Biochemist: Our target is a helix-turn-helix transcriptional regulator from Pseudomonadota, possibly just one domain.

Target sequence: MQAQRVVAHNLRKLRVKRGISQEALAVDADIDRTYVSRLERGLENPTVAVLERLAGALSAQITDFFVRPRSGEKFPEPLRGGRKPSR

Starting nanobody: QVQLQESGGGLVQAGGSLRLSCAASGSDVSGYAMGWYRQAPGKQREFVAISLTIRTRYAGSVKGRFTISRDNAKNTVYLQMNSLEPEDTAVYYCNVERGFGDYWGQGTQVTVSA

Computed backbone of the complex, before any changes:
Amino acid sequence: MQAQRVVAHNLRKLRVKRGISQEALAVDADIDRTYVSRLERGLENPTVAVLERLAGALSAQITDFFVRPRSGEKFPEPLRGGRKPSR
Amino acid sequence: QVQLQESGGGLVQAGGSLRLSCAASGSDVSGYAMGWYRQAPGKQREFVAISLTIRTRYAGSVKGRFTISRDNAKNTVYLQMNSLEPEDTAVYYCNVERGFGDYWGQGTQVTVSA
């Protein structure tokens, strides 16, 4: 479904931009880590309340999850280097 | 629409301390990520520290020596830099982000002499 893919794309892009892992995001948003992973894969239909918690943790707004991808835009790659919150 | 004004840079001897400030105007930034990047001559701009609404993060090279803090009532982020080394010499840029948008200051020079 296109909407779930758009949310997944923007969620991953924002998380990578902030430099935090899926686990760190899950802790900060009080959401199960496996659910965050499934959201980024487009496998879940999140509630508005879940999106609100995610937006707060990512210094973003709910509307950012619905920004249309630009033509030819690719999903962000996982974080690399020493900026990850590993501990 | 956010405008950033940095201050606190200067010349300091190794082992010394500086405190950088970045005041934001034009919008309330309490929900924004606020942070610091730096660029040494001939190098790419690199991450130093960021204050998200819930979490702070530091580059490995500055962890334990630098502390980021914010005062949302003043729309201001600070970087306390202790135990400065010559390798910390760079232009330090304030950055403010919300969603996919970001804003940058003009930068403030920090020079650490041996």
């Amino acid at each position: 479904m296109q909407a779930q893919r758009v949310v997944a794309h923007n969620l991953r892009k924002l998380r990578v931009k902030r430099g935090i892992s899926q686990e760190a995001l899950a802790v900060d948003a009080d959401i199960d880590r496996t659910y965050v992973s499934r959201l980024e894969r487009g496998l879940e239909n999140p509630t508005v309340a879940v999106l609100e918690r995610l937006a707060g943790a990512l210094s973003a707004q709910i509307t950012d999850f619905f920004v249309r991808p630009r033509s030819g835009e690719k999903f962000p790659e996982p974080l690399r280097g020493g900026r990850k919150p590993s501990r | 629409q956010v405008q950033l004004q940095e201050s606190g840079g200067g010349l300091v001897q190794a082992g010394g301390s500086l405190r950088l400030s970045c005041a934001a105007s034009g919008s309330d930034v309490s929900g924004y990520a606020m942070g610091w990047y730096r660029q040494a001559p001939g190098k790419q701009r690199e991450f130093v520290a960021i204050s998200l609404t819930i979490r702070t993060r530091y580059a490995g090279s500055v962890k334990g020596r630098f502390t980021i803090s914010r005062d949302n009532a003043k729309n201001t982020v600070y970087l306390q830099m202790n135990s400065l080394e010559p390798e910390d010499t760079a232009v330090y840029y304030c950055n403010v982000e919300r969603g996919f948008g970001d804003y940058w200051g003009q930068g403030t020079q920090v020079t650490v002499s041996a």

How does the binder sit?

Structural biologist: All structures and binding outcomes here are computed, not measured. Numbering is sequential along each chain, not by antibody convention. In CDR3, Phe100 lies against target Asn10, Lys13, Leu14, Asp64 and Val67, while Glu97 and Asp102 pair with target Lys17, and Glu97 also with Arg18. In CDR2, Arg55 forms a salt bridge with target Asp28.

Biochemist: If we introduce G31S, should we expect improvement?

Structural biologist: Yes, predicted binding improves, and this becomes the template. Either CDR1 residue only grazes target Ser59, so contacts don't explain the gain.

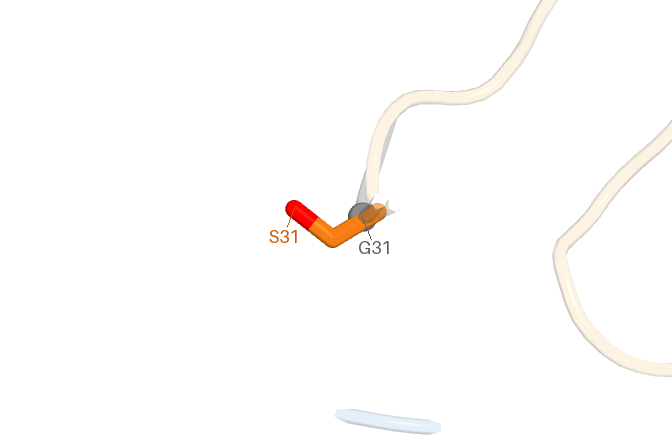
G31S, with the old residue gray and the new orange; target residues, blue in close-ups, are too distant to appear. The close-ups each come from a single predicted structure, whose polar contacts are dashed; some don't hold up in repeat predictions, and the text doesn't count them.

Biochemist: Is binding lower or higher after Y32L?

Structural biologist: Much lower, in the prediction. Both side chains merely brush target Ser59, but binder Ala33 and Gly99 lose backbone hydrogen bonds. The aromatic ring may support the binding loops.

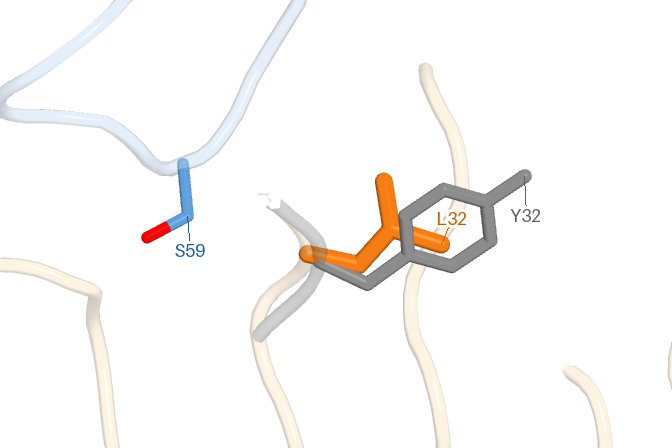
Y32L beside target Ser59, with the old binder overlaid on the new pose.

Biochemist: What's the outcome of S31V?

Structural biologist: A predicted reduction. Valine skims target Ser59 and Ala60, while binder Glu97 loses target Lys17 and binder Arg98 leaves target Gln61. A branched, nonpolar group may suit this edge poorly.

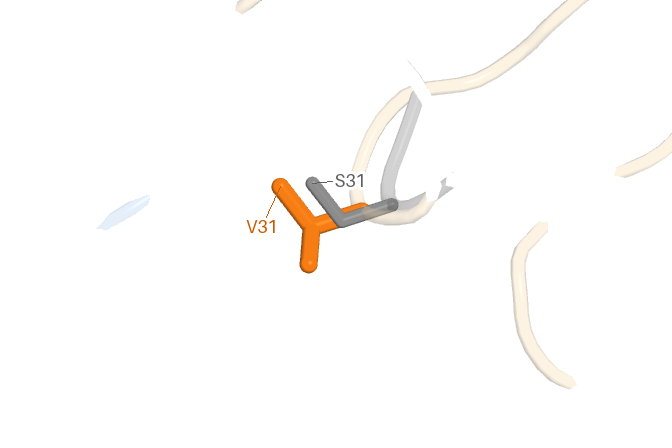
S31V, with no target residue near enough to draw.

Biochemist: What is the net effect of Y32H+F100Y?

Structural biologist: A large predicted loss, with a different pose. His32 hardly reaches target Gln61, and Tyr100 only grazes target Val67 and Arg70. Its hydroxyl may not fit phenylalanine's site, but either change could be responsible.

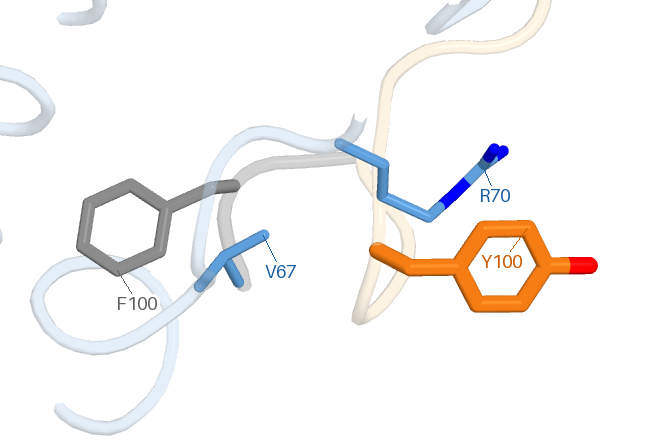
F100Y near target Val67 and Arg70, with the old binder overlaid on the new pose.

Biochemist: Briefly, A33G and binding?

Structural biologist: Predicted to impair it. This CDR1 residue keeps its backbone hydrogen bond to target Ser59, though binder Glu97 loses target Lys17. Glycine may loosen the loop.

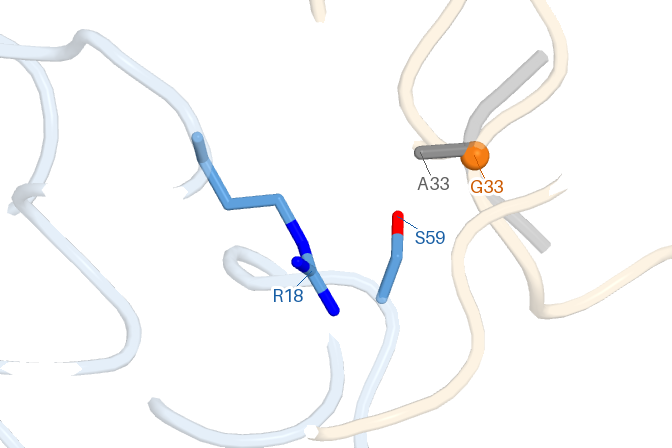
A33G beside target Arg18 and Ser59.

Biochemist: Should we expect I54M+R57M to help?

Structural biologist: Yes, improvement is expected, and both enter the template. Met54 rests against target Asp28, as isoleucine does. Met57 gives up arginine's hydrogen bonds to the backbone of target Arg18 and Gly19, lying against Ile20 and Ser86. Binder Ser31 gains a backbone bond to target Ser59. Glu97 again loses target Lys17, so that pairing seems dispensable. Neither change can be credited alone.

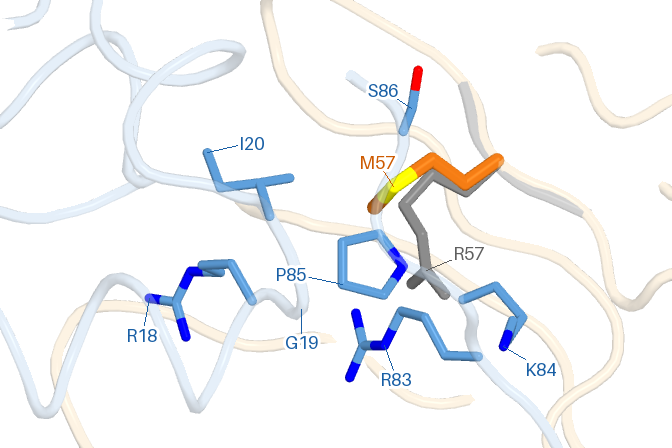
R57M near target Arg18, Gly19, Ile20 and Ser86, with the old binder overlaid on the new pose.

Biochemist: Lower or higher after R55N+F100E?

Structural biologist: Predicted binding is far lower, and the pose differs. Asn55 sits against target Ser59, abandoning arginine's bonds to Asp28 and Ala24. Glu100 finds no stable partner, plausibly because a charge suits phenylalanine's partly hydrophobic site badly. The two effects can't be separated.

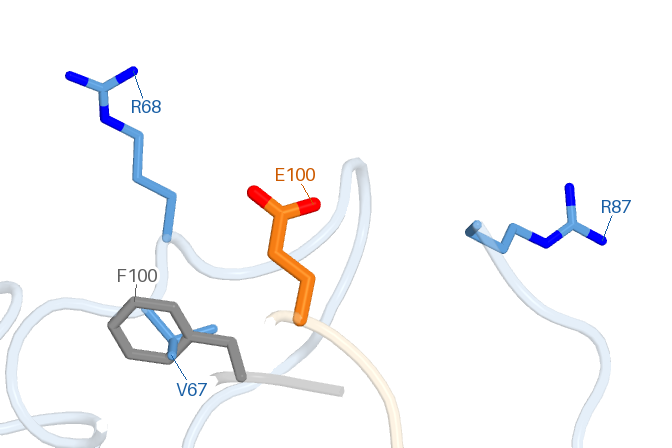
F100E with target Val67, Arg68 and Arg87, the old binder overlaid on the new pose.

Biochemist: What comes of R98S+D102N?

Structural biologist: A steep predicted reduction. Ser98 lacks arginine's packing and hydrogen bond with target Gln61, and neutral Asn102 cannot keep the salt bridge to target Lys17. Either could matter.

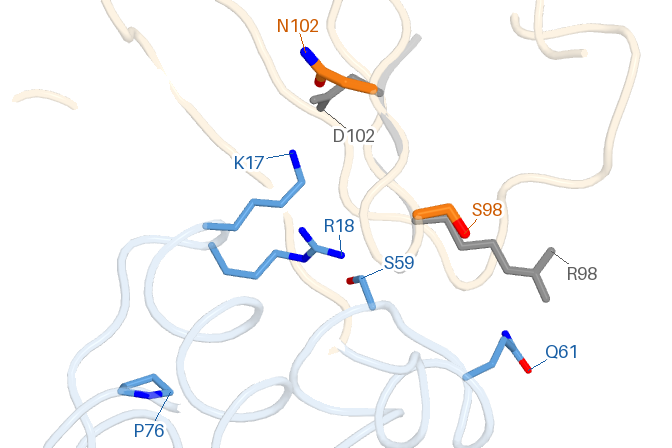
R98S+D102N near target Lys17, Arg18, Ser59 and Gln61.

Biochemist: And the net effect of R98N alone?

Structural biologist: A large predicted loss. Asparagine only brushes target Gln61, and binder Ser31 and Ala33 lose their backbone bonds to target Ser59. Polarity without arginine's reach or charge appears insufficient.

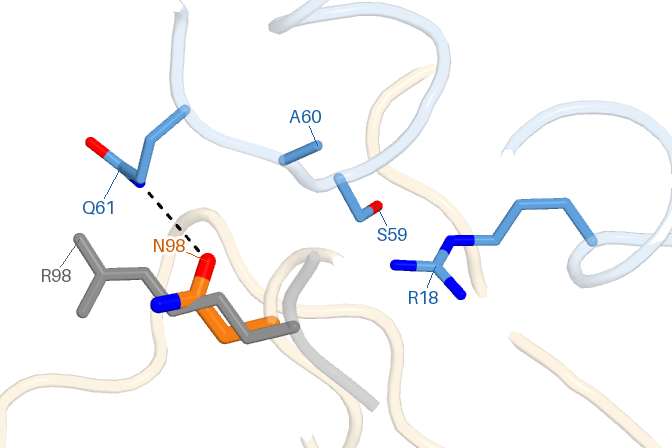
R98N beside target Arg18, Ser59, Ala60 and Gln61.

Biochemist: E97D and binding?

Structural biologist: Expected to impair it. Aspartate pairs with target Lys17 as well as Arg18, but the pose shifts, breaking hydrogen bonds from binder Ser31, Ala33 and Arg98. Satisfying the shorter acid may pull the interface out of alignment.

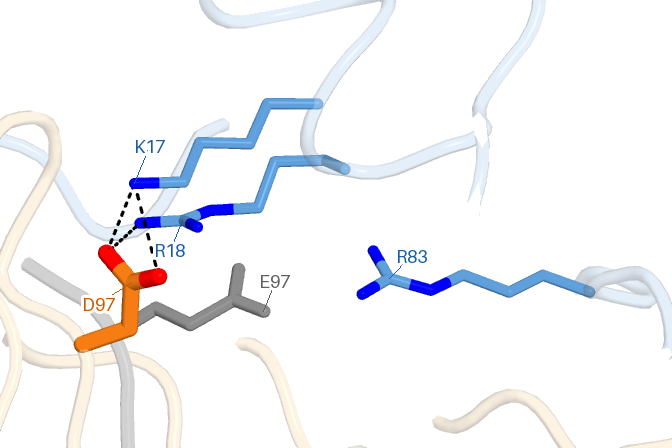
E97D with target Lys17, Arg18 and Arg83.

Biochemist: Would A33Y+F100Y improve the binder?

Structural biologist: No, expect a sharp decline. The design has no reliable pose, so its contacts can't be read. Crowding is plausible where Ala33 meets target Ser59 or in Phe100's site.

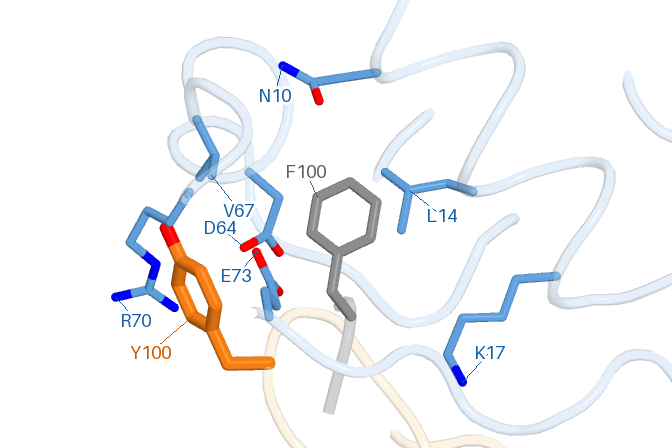
F100Y, laid onto the template's pose, near target Asn10, Leu14, Asp64 and Val67.

Biochemist: Is binding lower or higher with D102W?

Structural biologist: Much lower, as modelled. Tryptophan trades the salt bridge with target Lys17 for packing against Arg83 and Lys84. Binder Glu97 picks up Lys17, apparently without compensating, which suggests the acid matters at 102 specifically.

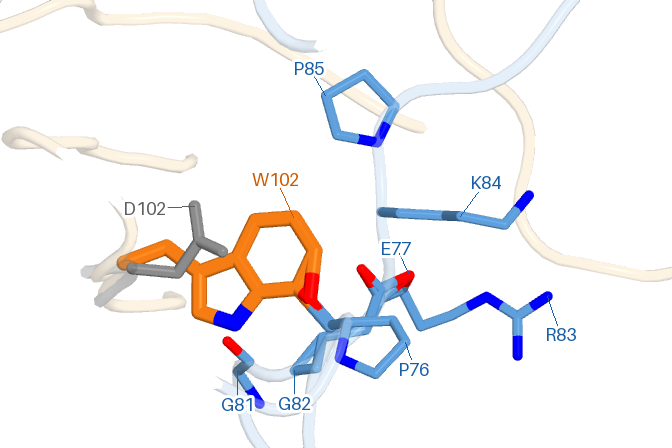
D102W near target Arg83 and Lys84.

Biochemist: What's the outcome of E97S?

Structural biologist: A predicted improvement, which the template keeps. A hydrogen bond replaces the salt bridge to target Arg18, the pose shifts, and binder Ser31 loses its bond to target Ser59. A small neutral group may fit here more easily than either acid.

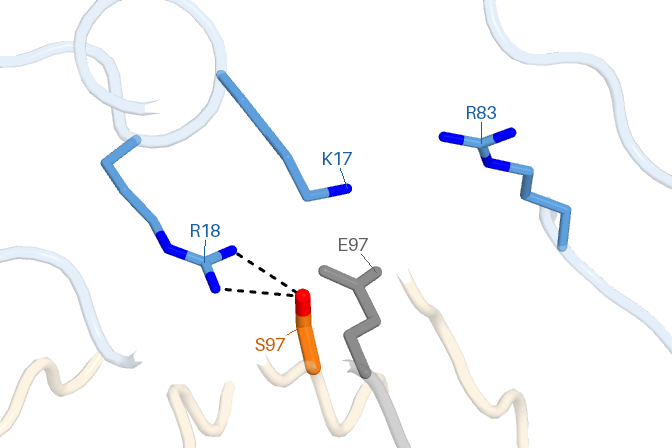
E97S with target Lys17, Arg18 and Arg83.

Biochemist: What is the net effect of M54I+R98T?

Structural biologist: A large predicted loss. Ile54 still meets target Asp28 and adds Ala57, but Thr98 no longer bonds to target Gln61. The pose shifts, and binder Gly99 loses both backbone bonds. I suspect position 98, given R98N, though this design doesn't isolate it.

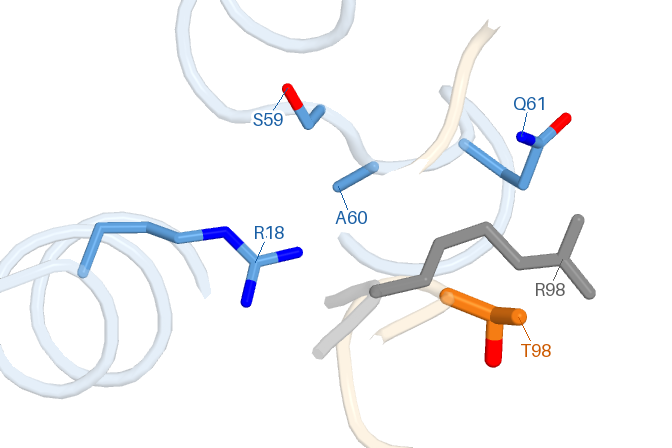
R98T beside target Arg18, Ser59, Ala60 and Gln61.

Biochemist: Briefly, M57R?

Structural biologist: No real predicted effect, so the template retains methionine. Both residues contact target Ile20, and arginine restores the bonds to the Arg18 and Gly19 backbone in a shifted pose. That hints that Met54 supplies the earlier paired gain, although position 97 now differs too.

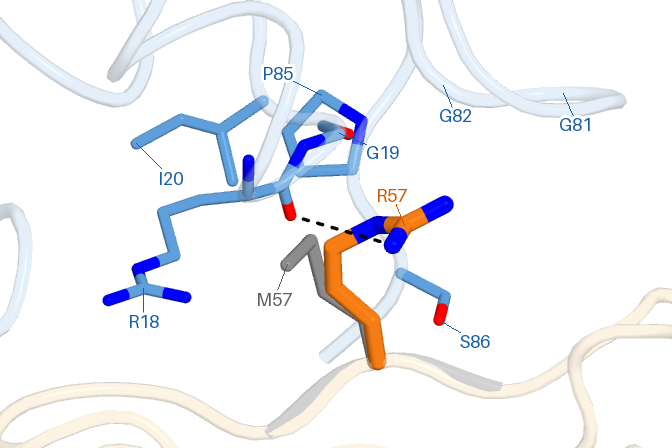
M57R near target Arg18, Gly19 and Ile20, with the old binder overlaid on the new pose.

Biochemist: Should we expect improvement from L52R?

Structural biologist: No, expect a large decline. Arginine keeps leucine's contact with target Arg18 and bonds to the target Ala57 backbone, but the pose shifts and binder Thr53 loses its bond to target Gly56. A positive charge against Arg18 is probably unfavorable.

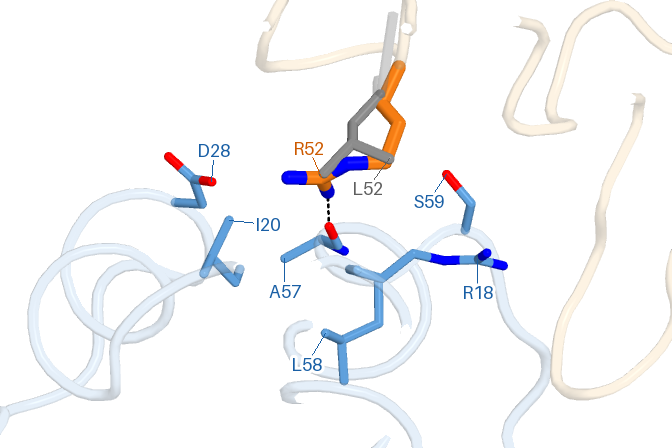
L52R near target Arg18, Asp28 and Ala57.

Biochemist: Lower or higher after A33P?

Structural biologist: Far lower, by prediction. Proline presses against target Arg18 and Ser59 but loses alanine's backbone bond, perhaps because it has no amide hydrogen. The pose shifts, and binder Arg55 and Ser97 lose hydrogen bonds too.

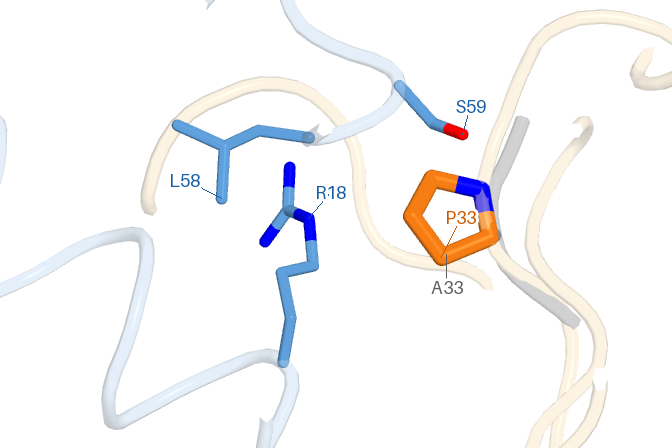
A33P beside target Arg18, Leu58 and Ser59, with the old binder overlaid on the new pose.

Biochemist: Which design is best overall?

Structural biologist: The one carrying G31S+I54M+R57M+E97S, predicted to bind far better than the start, with a confidently modelled interface.

Its sequence: QVQLQESGGGLVQAGGSLRLSCAASGSDVSSYAMGWYRQAPGKQREFVAISLTMRTMYAGSVKGRFTISRDNAKNTVYLQMNSLEPEDTAVYYCNVSRGFGDYWGQGTQVTVSA

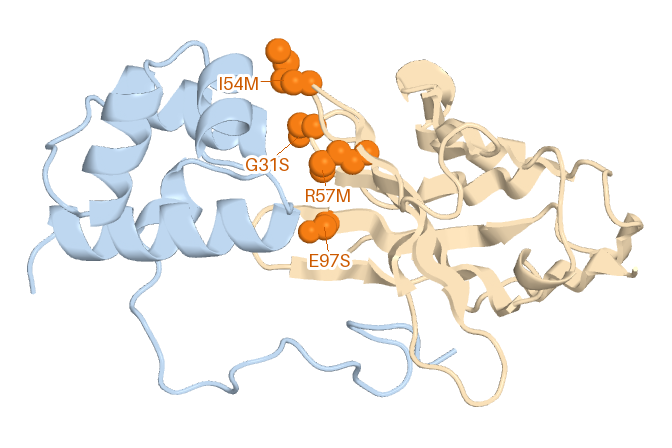
The final complex, target pale blue and binder pale orange, with changed side chains as orange spheres.

Biochemist: So what does this target want from a binder?

Structural biologist: In CDR3, the predictions favor long, basic Arg98 against target Gln61, an acid at 102 for target Lys17, and small, polar Ser97 facing target Arg18. Gly99 supplies backbone bonds, and Phe100 covers the patch around target Leu14 and Val67.

In CDR2, they favor nonpolar Leu52 on target Arg18, Thr53 bonding to target Gly56, and Met54 and Arg55 at target Asp28. Position 57 accepts methionine or arginine. The evidence for Met54, Arg55 and Phe100 comes only from paired changes. In CDR1, they favor Ser31, Tyr32 and Ala33 near target Ser59.

They argue against shortening Arg98, removing the acid at 102, putting arginine at 52, or placing glycine or proline at 33. Extra salt bridges or hydrogen bonds seem not to pay when they displace existing ones.